Q: What is the target?

A: It is phosphinothricin acetyltransferase from bacteria, an enzyme that inactivates the herbicide phosphinothricin by acetylating it. The sequence used here may be one domain of it.

Target sequence: MSIRPATQDDAAAIAAIYNPYIRDTVITFEYDEVSAAEIAARIAKVQQHFDWLVLEEAGRIVGYAYYGKFRERKAYDGTVETSIYLVGDASGQGRGRRLYAALLEAIKAKGFREVIGCLALPNEASVALHEKMGFAKVGHFPGVGFKFGRFVDVGFWQLSVGNSE

Q: What is the binder, and how is it judged?

A: It is a 78-residue minibinder, a small protein built mostly of helices. Structures and binding effects alike are computed by a structure prediction model that scores the interface; nothing here is measured. Each mutant is compared with the baseline, the best design so far, and replaces it only if it is predicted to be better.

Starting design: SNSEDVSERLKRPEELAAMMREFRENIAELKRSGRVAFYRSQIEKMAAQLQRHAEKFPDDAEVQRVLRQLLADVEAAQ

Structure prediction before any mutation:
């Protein structure tokens, strides 16, 4: 088992993890599945200033995580938003915790201060993971998403990693 | 009803009917607020998906009843 930076060659495996979430869940608000070429382009863009990591087990990518700008205005530049996805049935194996811990270390090493997780709700597994990593719920937006014919709540969890003292 | 993906819920006729009933309520809300156009393509895509799954339960009276009501609502929203 290893955690490492993504490469362009990982794009097809990452798309294969992500597309079922697009097709079958509210966990992502994307509507249309993405090609490997689109994922490769996203990896390259993220890696200009941020990190995209993969979790590999026995030569197979079983999860990925990345982060980027929380918002565009420069006053937000010390704050990042994370995304983490695991192959469909990864719960109960500690994969999410290990991958997120590595991502948080990468975020801290780049000097960022605040980390935001944006979760479609309900999502007990993701809420539990974020809270186990030390995030606290800081916001709840009722009905801001629409997917599968229903309005979807979004919650925000926050963790401070940049203690200047 | 929370972390289970939509494809698994669509395989169970009671869940399928519940999803169709919820969708009908949301279409009605969008009609009342004048917001159907914001979501028209997603309404059409979801209606088609629900219809495909409902056709796998042709003998389930509740599924078929709610499907007919949903398709009428979607047509009226166009």

Q: What does the site on the target look like?

A: It mixes greasy and charged surface. Phe146, Lys147, Arg150 and Phe151 lie in strands, with Phe148 and Gly149 in a loop between them. Ile22, Arg23 and Asp24 sit in a helix, and Thr25, Val26, Tyr31, Asp32 and Pro122 in loops. So the site offers aromatic rings, exposed backbone and charges of both signs.

## Mutant 1: positions 22, 42 and 49

Q: The swaps are Glu22→Leu, Gln42→Phe and Gln49→Phe. In the baseline, the binder's Glu22 lies against the target's Arg150, Gln42 against Tyr31, and Gln49 only grazes Phe148. Is the triple variant predicted to strengthen or weaken binding to the target?

A: Predicted to weaken it, by a large margin, so the baseline stays. The model finds no pose it trusts, which leaves no new contacts to read. Losing a negative charge beside Arg150 may contribute, but the three swaps can't be separated.

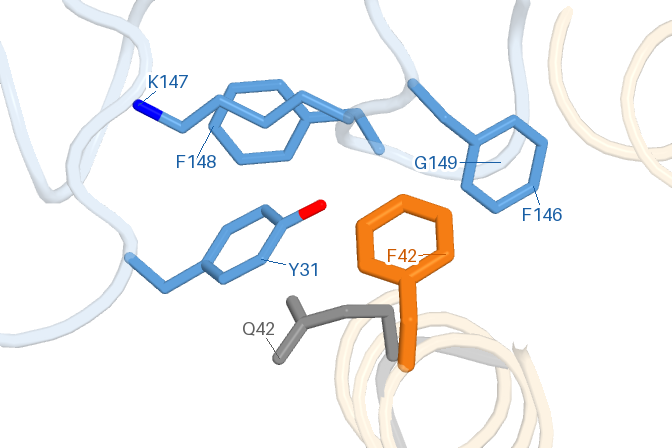
Close-up of Gln42→Phe, laid onto the earlier design's pose, with the old side chain gray, the new one orange and target residues including Tyr31, Phe146 and Phe148 blue. Only one of the repeated predictions is pictured each time, with dashes for its possible hydrogen bonds; the discussion ignores those that don't recur across predictions.

## Mutant 2: positions 18, 19 and 46

Q: The swaps are Ala18→Ser, Met19→Leu and Met46→Ser. Ala18 and Met19, on helix 2, have no steady target contact; Met46, on helix 3, packs against Phe148. Is this combination expected to increase the affinity of the binder for the target?

A: Yes, a large increase is expected, and this mutant becomes the baseline. The side chain of Ser46 hydrogen-bonds to the backbone of Phe148 and Gly149 while still touching Phe148, and Leu19 now rests on Arg150. The whole pose shifts: Val6 reaches Val26, Ser7 reaches Thr25, Leu10 reaches Phe148, and the binder's Asp5 leaves the like-charged Asp24. A small polar side chain probably suits exposed backbone, though no single swap is isolated.

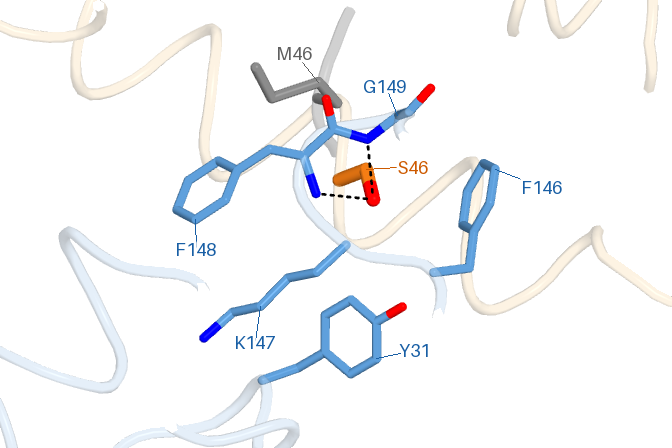
Close-up of Met46→Ser beside the target's Tyr31, Phe146, Lys147, Phe148 and Gly149.

## Mutant 3: positions 22, 23, 43 and 53

Q: The swaps are Glu22→Gln, Phe23→Leu, Ile43→Val and His53→Phe. In the new baseline Glu22 forms a salt bridge with Arg150, Phe23 packs on Phe146 and Gly149, and Ile43 grazes Phe146. His53 hydrogen-bonds to Asp24 and to the backbone of Arg23, and also packs on Asp24. Does this leave the binder binding the target better or worse than the baseline?

A: Much worse, by prediction; the baseline stays. Gln22 only grazes Gly149 and Arg150, and Phe53 keeps its packing on Asp24 but neither hydrogen bond. Leu23 holds the old contacts, and Val43 packs on Phe146. The likely cost is the lost salt bridge and hydrogen bonds, in shares that can't be told apart.

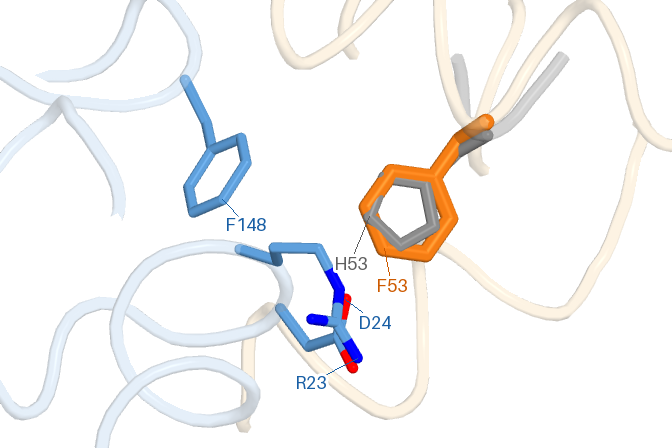
Close-up of His53→Phe beside the target's Arg23, Asp24 and Phe148.

## Mutant 4: positions 6, 7 and 19

Q: The swaps are Val6→Leu, Ser7→Ala and Leu19→Gln. On helix 1, Val6 packs on Val26 and Phe148, and Ser7 on Thr25; on helix 2, Leu19 packs on Arg150. What is the expected binding outcome?

A: Probably diminished binding, so the baseline stays. Leu6 keeps Phe148 but loses Val26, and Ala7 touches Asp24 instead of Thr25. Gln19 stays on Arg150 and adds a hydrogen bond to the backbone of Phe148. Elsewhere Ser3 gains a hydrogen bond to the target's Glu124, while His53 loses its bond to the backbone of Arg23. The new polar contacts apparently don't repay the losses.

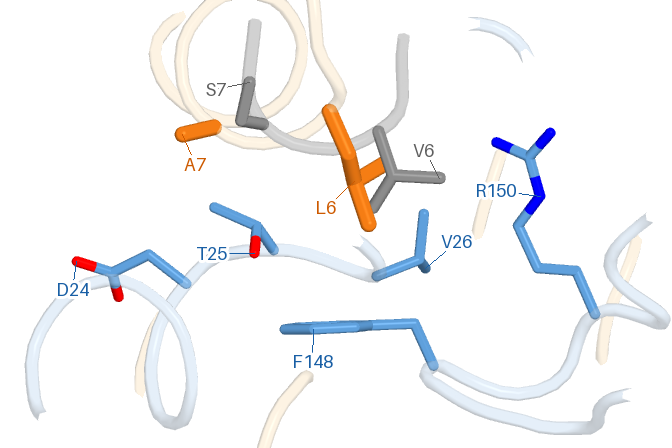
Close-up of Val6→Leu and Ser7→Ala beside the target's Asp24, Thr25, Val26, Phe148 and Arg150.

## Mutant 5: positions 19, 39 and 42

Q: Leu19 packs on Arg150, Tyr39 on Phe146 and Phe151, and Gln42 on Tyr31 and Phe146. So if I introduce Leu19→Ile, Tyr39→Trp and Gln42→Leu, does binding go down?

A: Yes, it is predicted to drop, and the baseline stays. Yet all three new side chains touch the same target residues as the old ones. The contacts don't explain the loss.

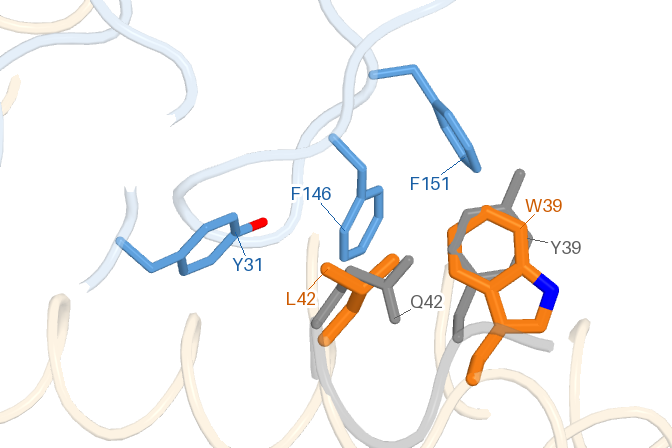
Close-up of Tyr39→Trp and Gln42→Leu beside the target's Tyr31, Phe146 and Phe151.

## Mutant 6: positions 22, 39 and 46

Q: The swaps are Glu22→Gln, Tyr39→Ala and Ser46→Asp. Glu22 has its salt bridge with Arg150, Tyr39 packs on Phe146 and Phe151, and Ser46 hydrogen-bonds to the backbone of Phe148 and Gly149 and packs on Phe148. Is this variant a poorer binder of the target than the baseline?

A: Yes, a far poorer binder by prediction; the baseline stays. The model settles on no reliable pose, so there are no new contacts to weigh. The swaps do remove a charge that pairs with Arg150 and an aromatic ring that covers two phenylalanines, and either loss could matter.

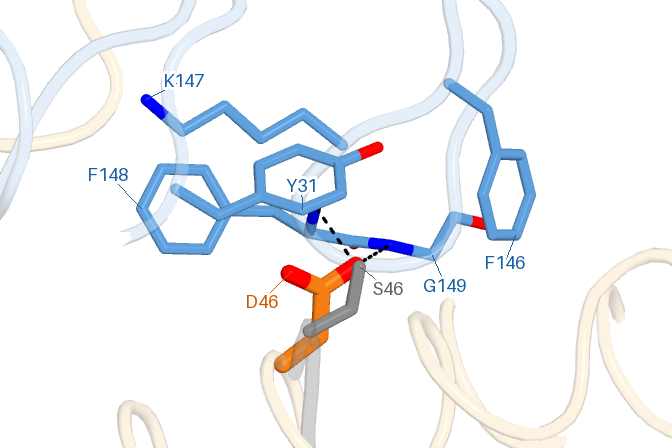
Close-up of Ser46→Asp beside the target's Tyr31, Phe146, Lys147, Phe148 and Gly149.

## Mutant 7: positions 6, 22 and 46

Q: The swaps are Val6→Ile, Glu22→Arg and Ser46→Ala. Val6 packs on Val26 and Phe148, Glu22 pairs with Arg150, and Ser46 holds the backbone of Phe148 and Gly149. Is the variant predicted to strengthen or weaken binding?

A: Predicted to weaken it, again by a large margin, so the baseline stays. Ile6 keeps its contacts and adds Arg150. Arg22 finds no steady partner, and Ala46 touches Phe148 without any hydrogen bond. A positive charge at position 22 probably repels the target's Arg150, though the lost Ser46 bonds may count too.

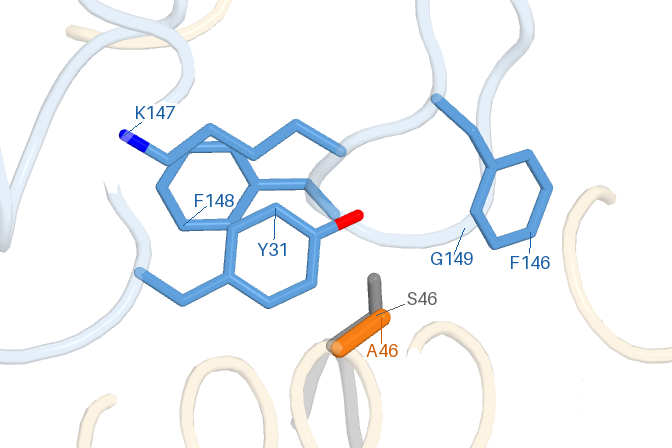
Close-up of Ser46→Ala beside the target's Tyr31, Phe146, Lys147, Phe148 and Gly149.

## Mutant 8: positions 3, 43 and 46

Q: The swaps are Ser3→Glu, Ile43→Val and Ser46→Asn. Ser3 grazes Pro122, Ile43 grazes Phe146, and Ser46 makes its backbone hydrogen bonds and packs on Phe148. Is an increase in affinity expected?

A: No; a decrease is expected, and the baseline stays. Glu3 and Val43 touch what their predecessors touched. Asn46 keeps the hydrogen bonds to Phe148 and Gly149 and packs more widely, over Phe146, Lys147, Phe148 and Gly149. On contacts alone this looks no poorer, so the loss is unexplained.

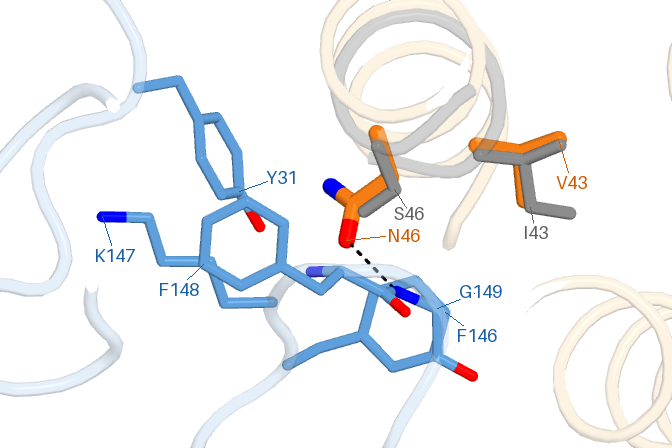
Close-up of Ser46→Asn and Ile43→Val beside the target's Tyr31, Phe146, Lys147, Phe148 and Gly149.

## Mutant 9: positions 2, 14 and 39

Q: The swaps are Asn2→Ser, Glu14→Asp and Tyr39→Phe. Asn2 and Glu14 have no steady target contact, while Tyr39 packs on Phe146 and Phe151. Does the binder bind better or worse than the baseline?

A: Neither; predicted binding looks about equal, and the baseline stays. Phe39 still packs on Phe151 but no longer on Phe146, and Ser7 loses Thr25. Phe keeps the aromatic ring, which is probably the part of Tyr39 that matters most here.

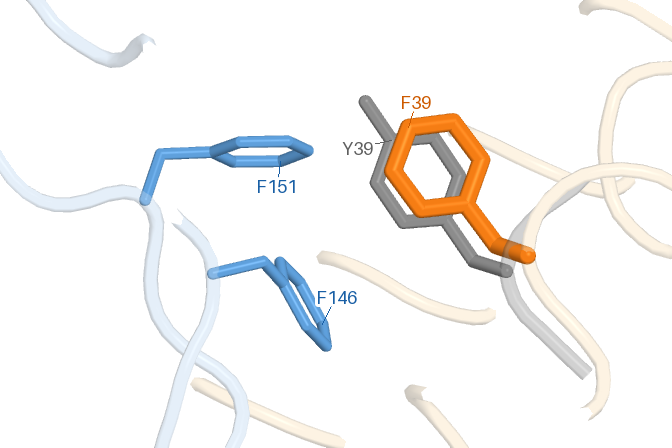
Close-up of Tyr39→Phe beside the target's Phe146 and Phe151.

## Mutant 10: positions 5, 37, 53 and 55

Q: The swaps are Asp5→Ser, Ala37→Pro, His53→Gln and Glu55→Ala. Asp5 grazes Pro122, and Ala37 and Glu55 touch nothing steadily. His53 hydrogen-bonds to Asp24 and the backbone of Arg23, and packs on Asp24. What is the expected outcome?

A: Probably unchanged binding, so the baseline stays. Gln53 keeps both hydrogen bonds and loses only the packing. Ser5 makes no steady contact, but Gln49 now packs on Lys147 and the binder's Lys56 forms a salt bridge with Asp24. Gln is uncharged and polar, which likely lets it stand in for His.

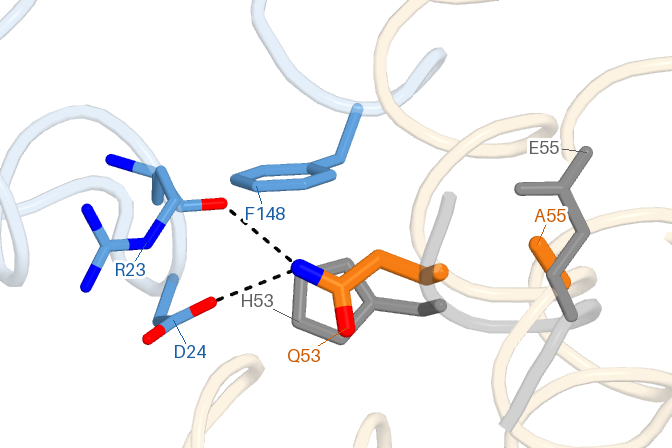
Close-up of His53→Gln and Glu55→Ala beside the target's Arg23, Asp24 and Phe148.

## Mutant 11: positions 22, 45 and 50

Q: Glu22 pairs with Arg150, Lys45 packs on Tyr31 and forms a salt bridge with Asp32, and Leu50 packs on Phe148. If I introduce Glu22→Leu, Lys45→Asp and Leu50→Phe, does binding go down?

A: Yes, it is predicted to drop sharply, and the baseline stays. Leu22 makes no steady contact, Asp45 sits near the like-charged Asp32, and Phe50 still packs on Phe148. Val6, Ser7 and Leu19 also lose Val26, Thr25 and Arg150 respectively. Two salt bridges vanish together, a plausible cause that can't be divided between them.

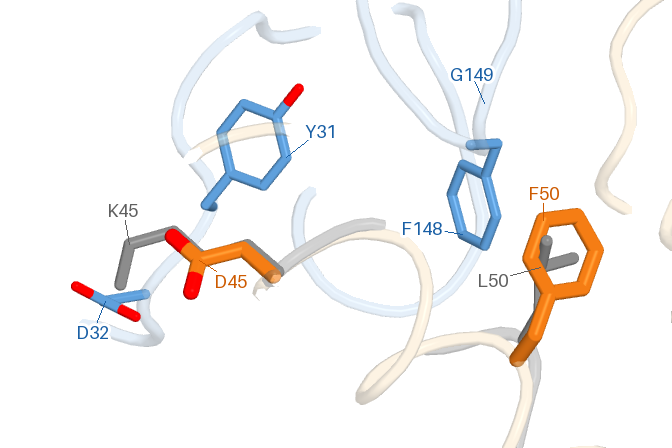
Close-up of Lys45→Asp and Leu50→Phe beside the target's Tyr31, Asp32, Phe148 and Gly149.

## Mutant 12: positions 23, 39 and 49

Q: The swaps are Phe23→Ala, Tyr39→Phe and Gln49→Met. Phe23 packs on Phe146 and Gly149, and Tyr39 on Phe146 and Phe151. Gln49 hydrogen-bonds to the backbone of Ile22 and Tyr31 and packs on Phe148. Is this a poorer binder than the baseline?

A: No, an equivalent binder by prediction; the baseline stays. Ala23 keeps only Gly149, while Phe39 holds both phenylalanines. Met49 gives up the hydrogen bonds but packs on Arg23, Tyr31, Lys147 and Phe148, and Leu30 gains Phe146. Added packing may offset what is lost.

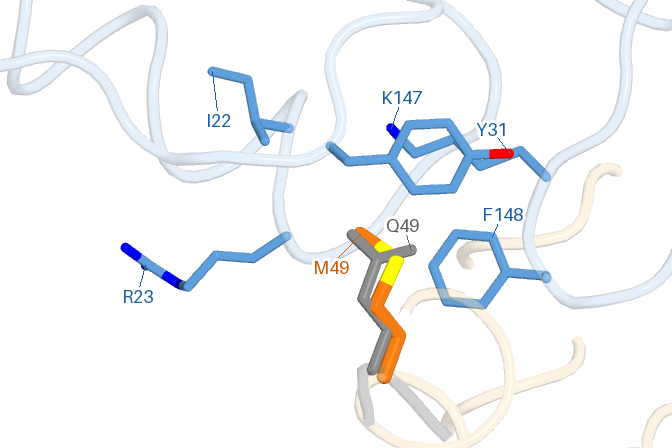
Close-up of Gln49→Met beside the target's Ile22, Arg23, Tyr31, Lys147 and Phe148.

## Mutant 13: positions 5, 9, 37 and 63

Q: The swaps are Asp5→Ser, Arg9→Leu, Ala37→Pro and Val63→Ala. Asp5 grazes Pro122, Arg9 sits near the like-charged Arg150, and Ala37 and Val63 touch nothing steadily. Is the variant predicted to strengthen or weaken binding?

A: Predicted to strengthen it, and this mutant becomes the baseline. Leu9 just grazes Arg150, Ser5 still grazes Pro122, and Ser7 loses Thr25. Removing a positive charge facing Arg150 is a likely help, but Val63→Ala is new here too, so the credit stays shared.

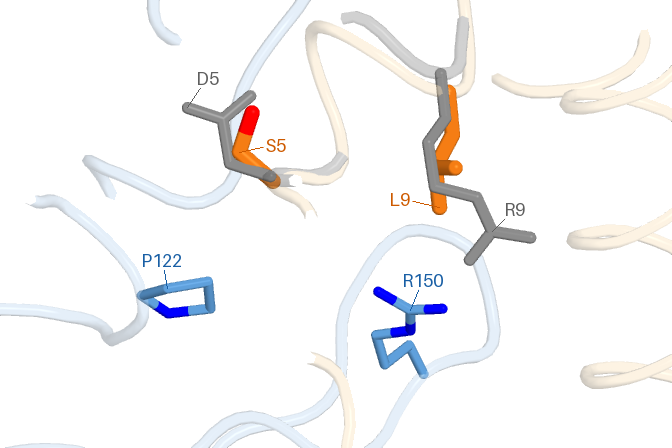
Close-up of Arg9→Leu and Asp5→Ser beside the target's Pro122 and Arg150.

## Mutant 14: positions 4, 22 and 53

Q: The swaps are Glu4→Ser, Glu22→Ser and His53→Arg. Glu4 grazes Pro122 and Arg150, Glu22 pairs with Arg150, and His53 has its hydrogen bonds to Asp24 and the backbone of Arg23. Is an increase in affinity expected?

A: No; a large decrease is expected, and the baseline stays. Ser4 and Ser22 make no steady contact. Arg53 gains a salt bridge with Asp24 but loses the bond to Arg23's backbone. Arg150 is left without two nearby negative charges, which probably hurts.

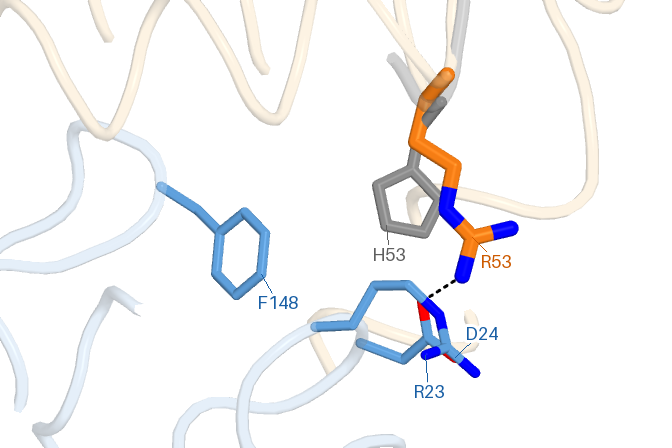
Close-up of His53→Arg beside the target's Arg23, Asp24 and Phe148.

## Mutant 15: positions 19, 42 and 50

Q: The swaps are Leu19→Ser, Gln42→Leu and Leu50→Gln. Leu19 packs on Arg150, Gln42 on Tyr31 and Phe146, and Leu50 on Phe148. Is binding better or worse than the baseline?

A: Much worse, by prediction; the baseline stays. Ser19 hydrogen-bonds to Arg150, Gln50 bonds to the backbone of Phe148 instead of packing, and Leu42 keeps its contacts. Val6 gains Asp24 and Gln49 packs on Tyr31, but Leu10 loses Asp24, Phe23 loses Phe146, and Gln49 loses its bond to Ile22. Trading greasy side chains for polar ones at 19 and 50 may cost packing.

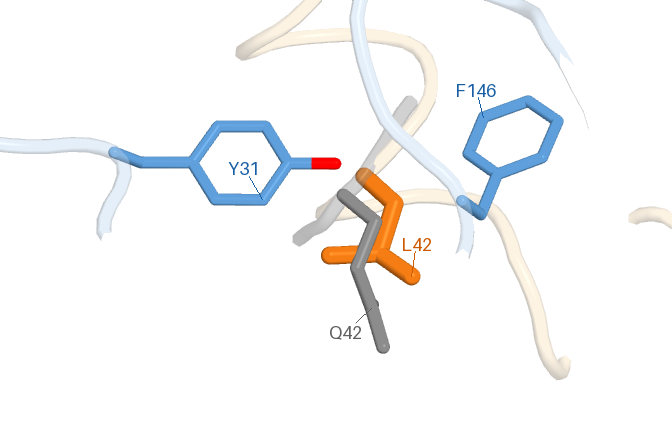
Close-up of Gln42→Leu beside the target's Tyr31 and Phe146.

## Mutant 16: positions 4, 7, 22 and 42

Q: The swaps are Glu4→Ala, Ser7→Ala, Glu22→Leu and Gln42→Asn. Glu4 grazes Pro122 and Arg150, Ser7 grazes Asp24 and Thr25, Glu22 pairs with Arg150, and Gln42 packs on Tyr31 and Phe146. What is the expected outcome?

A: Probably diminished binding, so the baseline stays. Leu22 barely reaches Arg150 and Ala4 reaches nothing steadily. There are gains: a backbone-to-backbone hydrogen bond between Ala7 and Asp24, one from Asn42 to Tyr31, and Val6 packing on Arg150. They apparently don't make up for the missing negative charge.

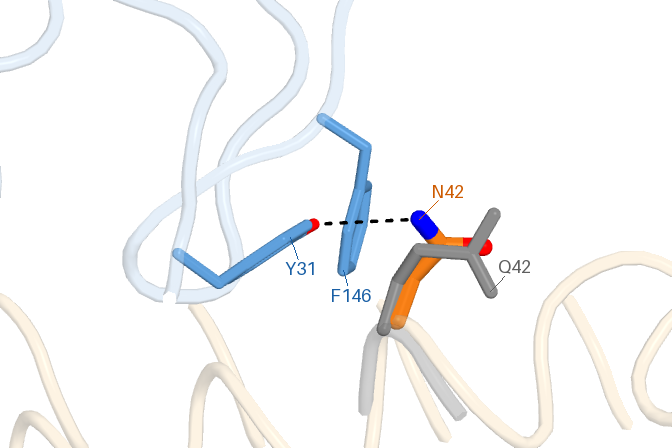
Close-up of Gln42→Asn beside the target's Tyr31 and Phe146.

## Mutant 17: positions 15, 33 and 44

Q: Glu15, Ser33 and Glu44 have no steady contact with the target. If I introduce Glu15→Gly, Ser33→Thr and Glu44→Arg, does binding go down?

A: No, it is predicted to go up, and this mutant becomes the baseline. None of the new residues touches the target either. The one listed gain is Val6 packing on Arg150, which hardly explains the improvement.

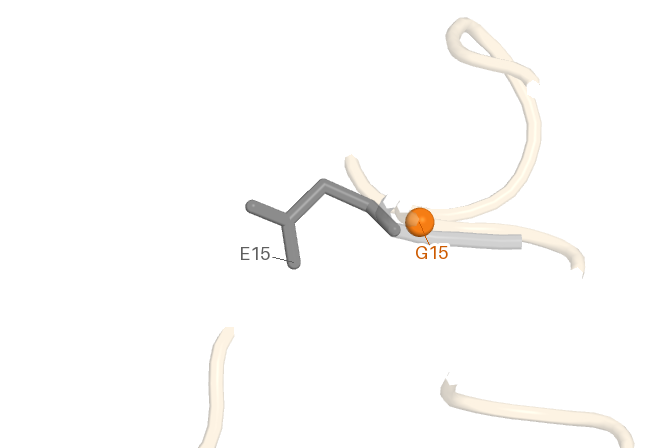
Close-up of Glu15→Gly, with no target residue close enough to be drawn.

## The final design

Q: Which design is the overall best?

A: The last mutant, which is predicted to bind far better than the starting design, with a confidently modelled interface. Whether it really binds is unknown.

Final design: SNSESVSELLKRPEGLASLMREFRENIAELKRTGRVPFYRSQIRKSAAQLQRHAEKFPDDAEAQRVLRQLLADVEAAQ

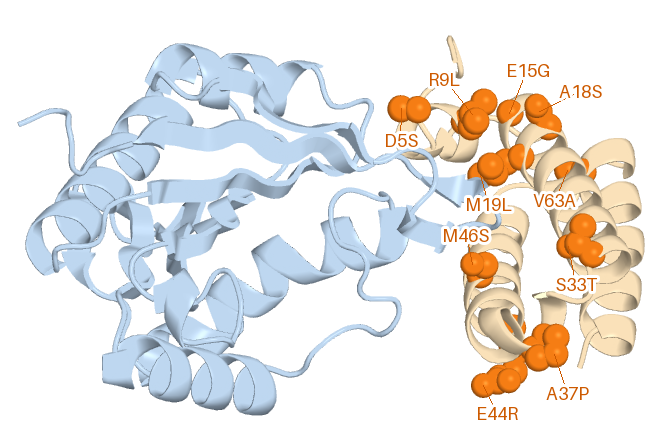
The whole final complex, with the target pale blue, the binder pale orange, and the side chains that differ from the start shown as orange spheres.

## What this target wants from a binder

Q: Which positions carry the interface, and what does each need?

A: The predictions favor a negative charge at position 22, facing Arg150. Leu, Gln, Arg and Ser there all appear only in weakened mutants, though always beside other swaps. They also favor Lys45 opposite Asp32, on the evidence of one combined mutant.

Position 46 favors a small polar side chain that can bond to the backbone of Phe148 and Gly149. Ser arrives with a large gain, while Asp, Ala and Asn all come with losses, and Asn does so despite keeping the bonds. Position 53 favors an uncharged polar side chain: His and Gln look equivalent, whereas Phe and Arg come with large losses.

Position 39 favors a Tyr or Phe ring against Phe146 and Phe151; Trp and Ala fare worse in combination. Leu is the favored residue at 19 and 50, and Gln at 42, where Phe, Leu and Asn all sit in weakened mutants. Position 49 seems to accept Gln or Met.

Q: What should be avoided?

A: The predictions disfavor positive charge near Arg150 and negative charge near Asp32. They also warn against counting contacts: some mutants keep or add them and still weaken, and one improves through residues that never touch the target. Because swaps came in groups, these lessons are leads to test one at a time.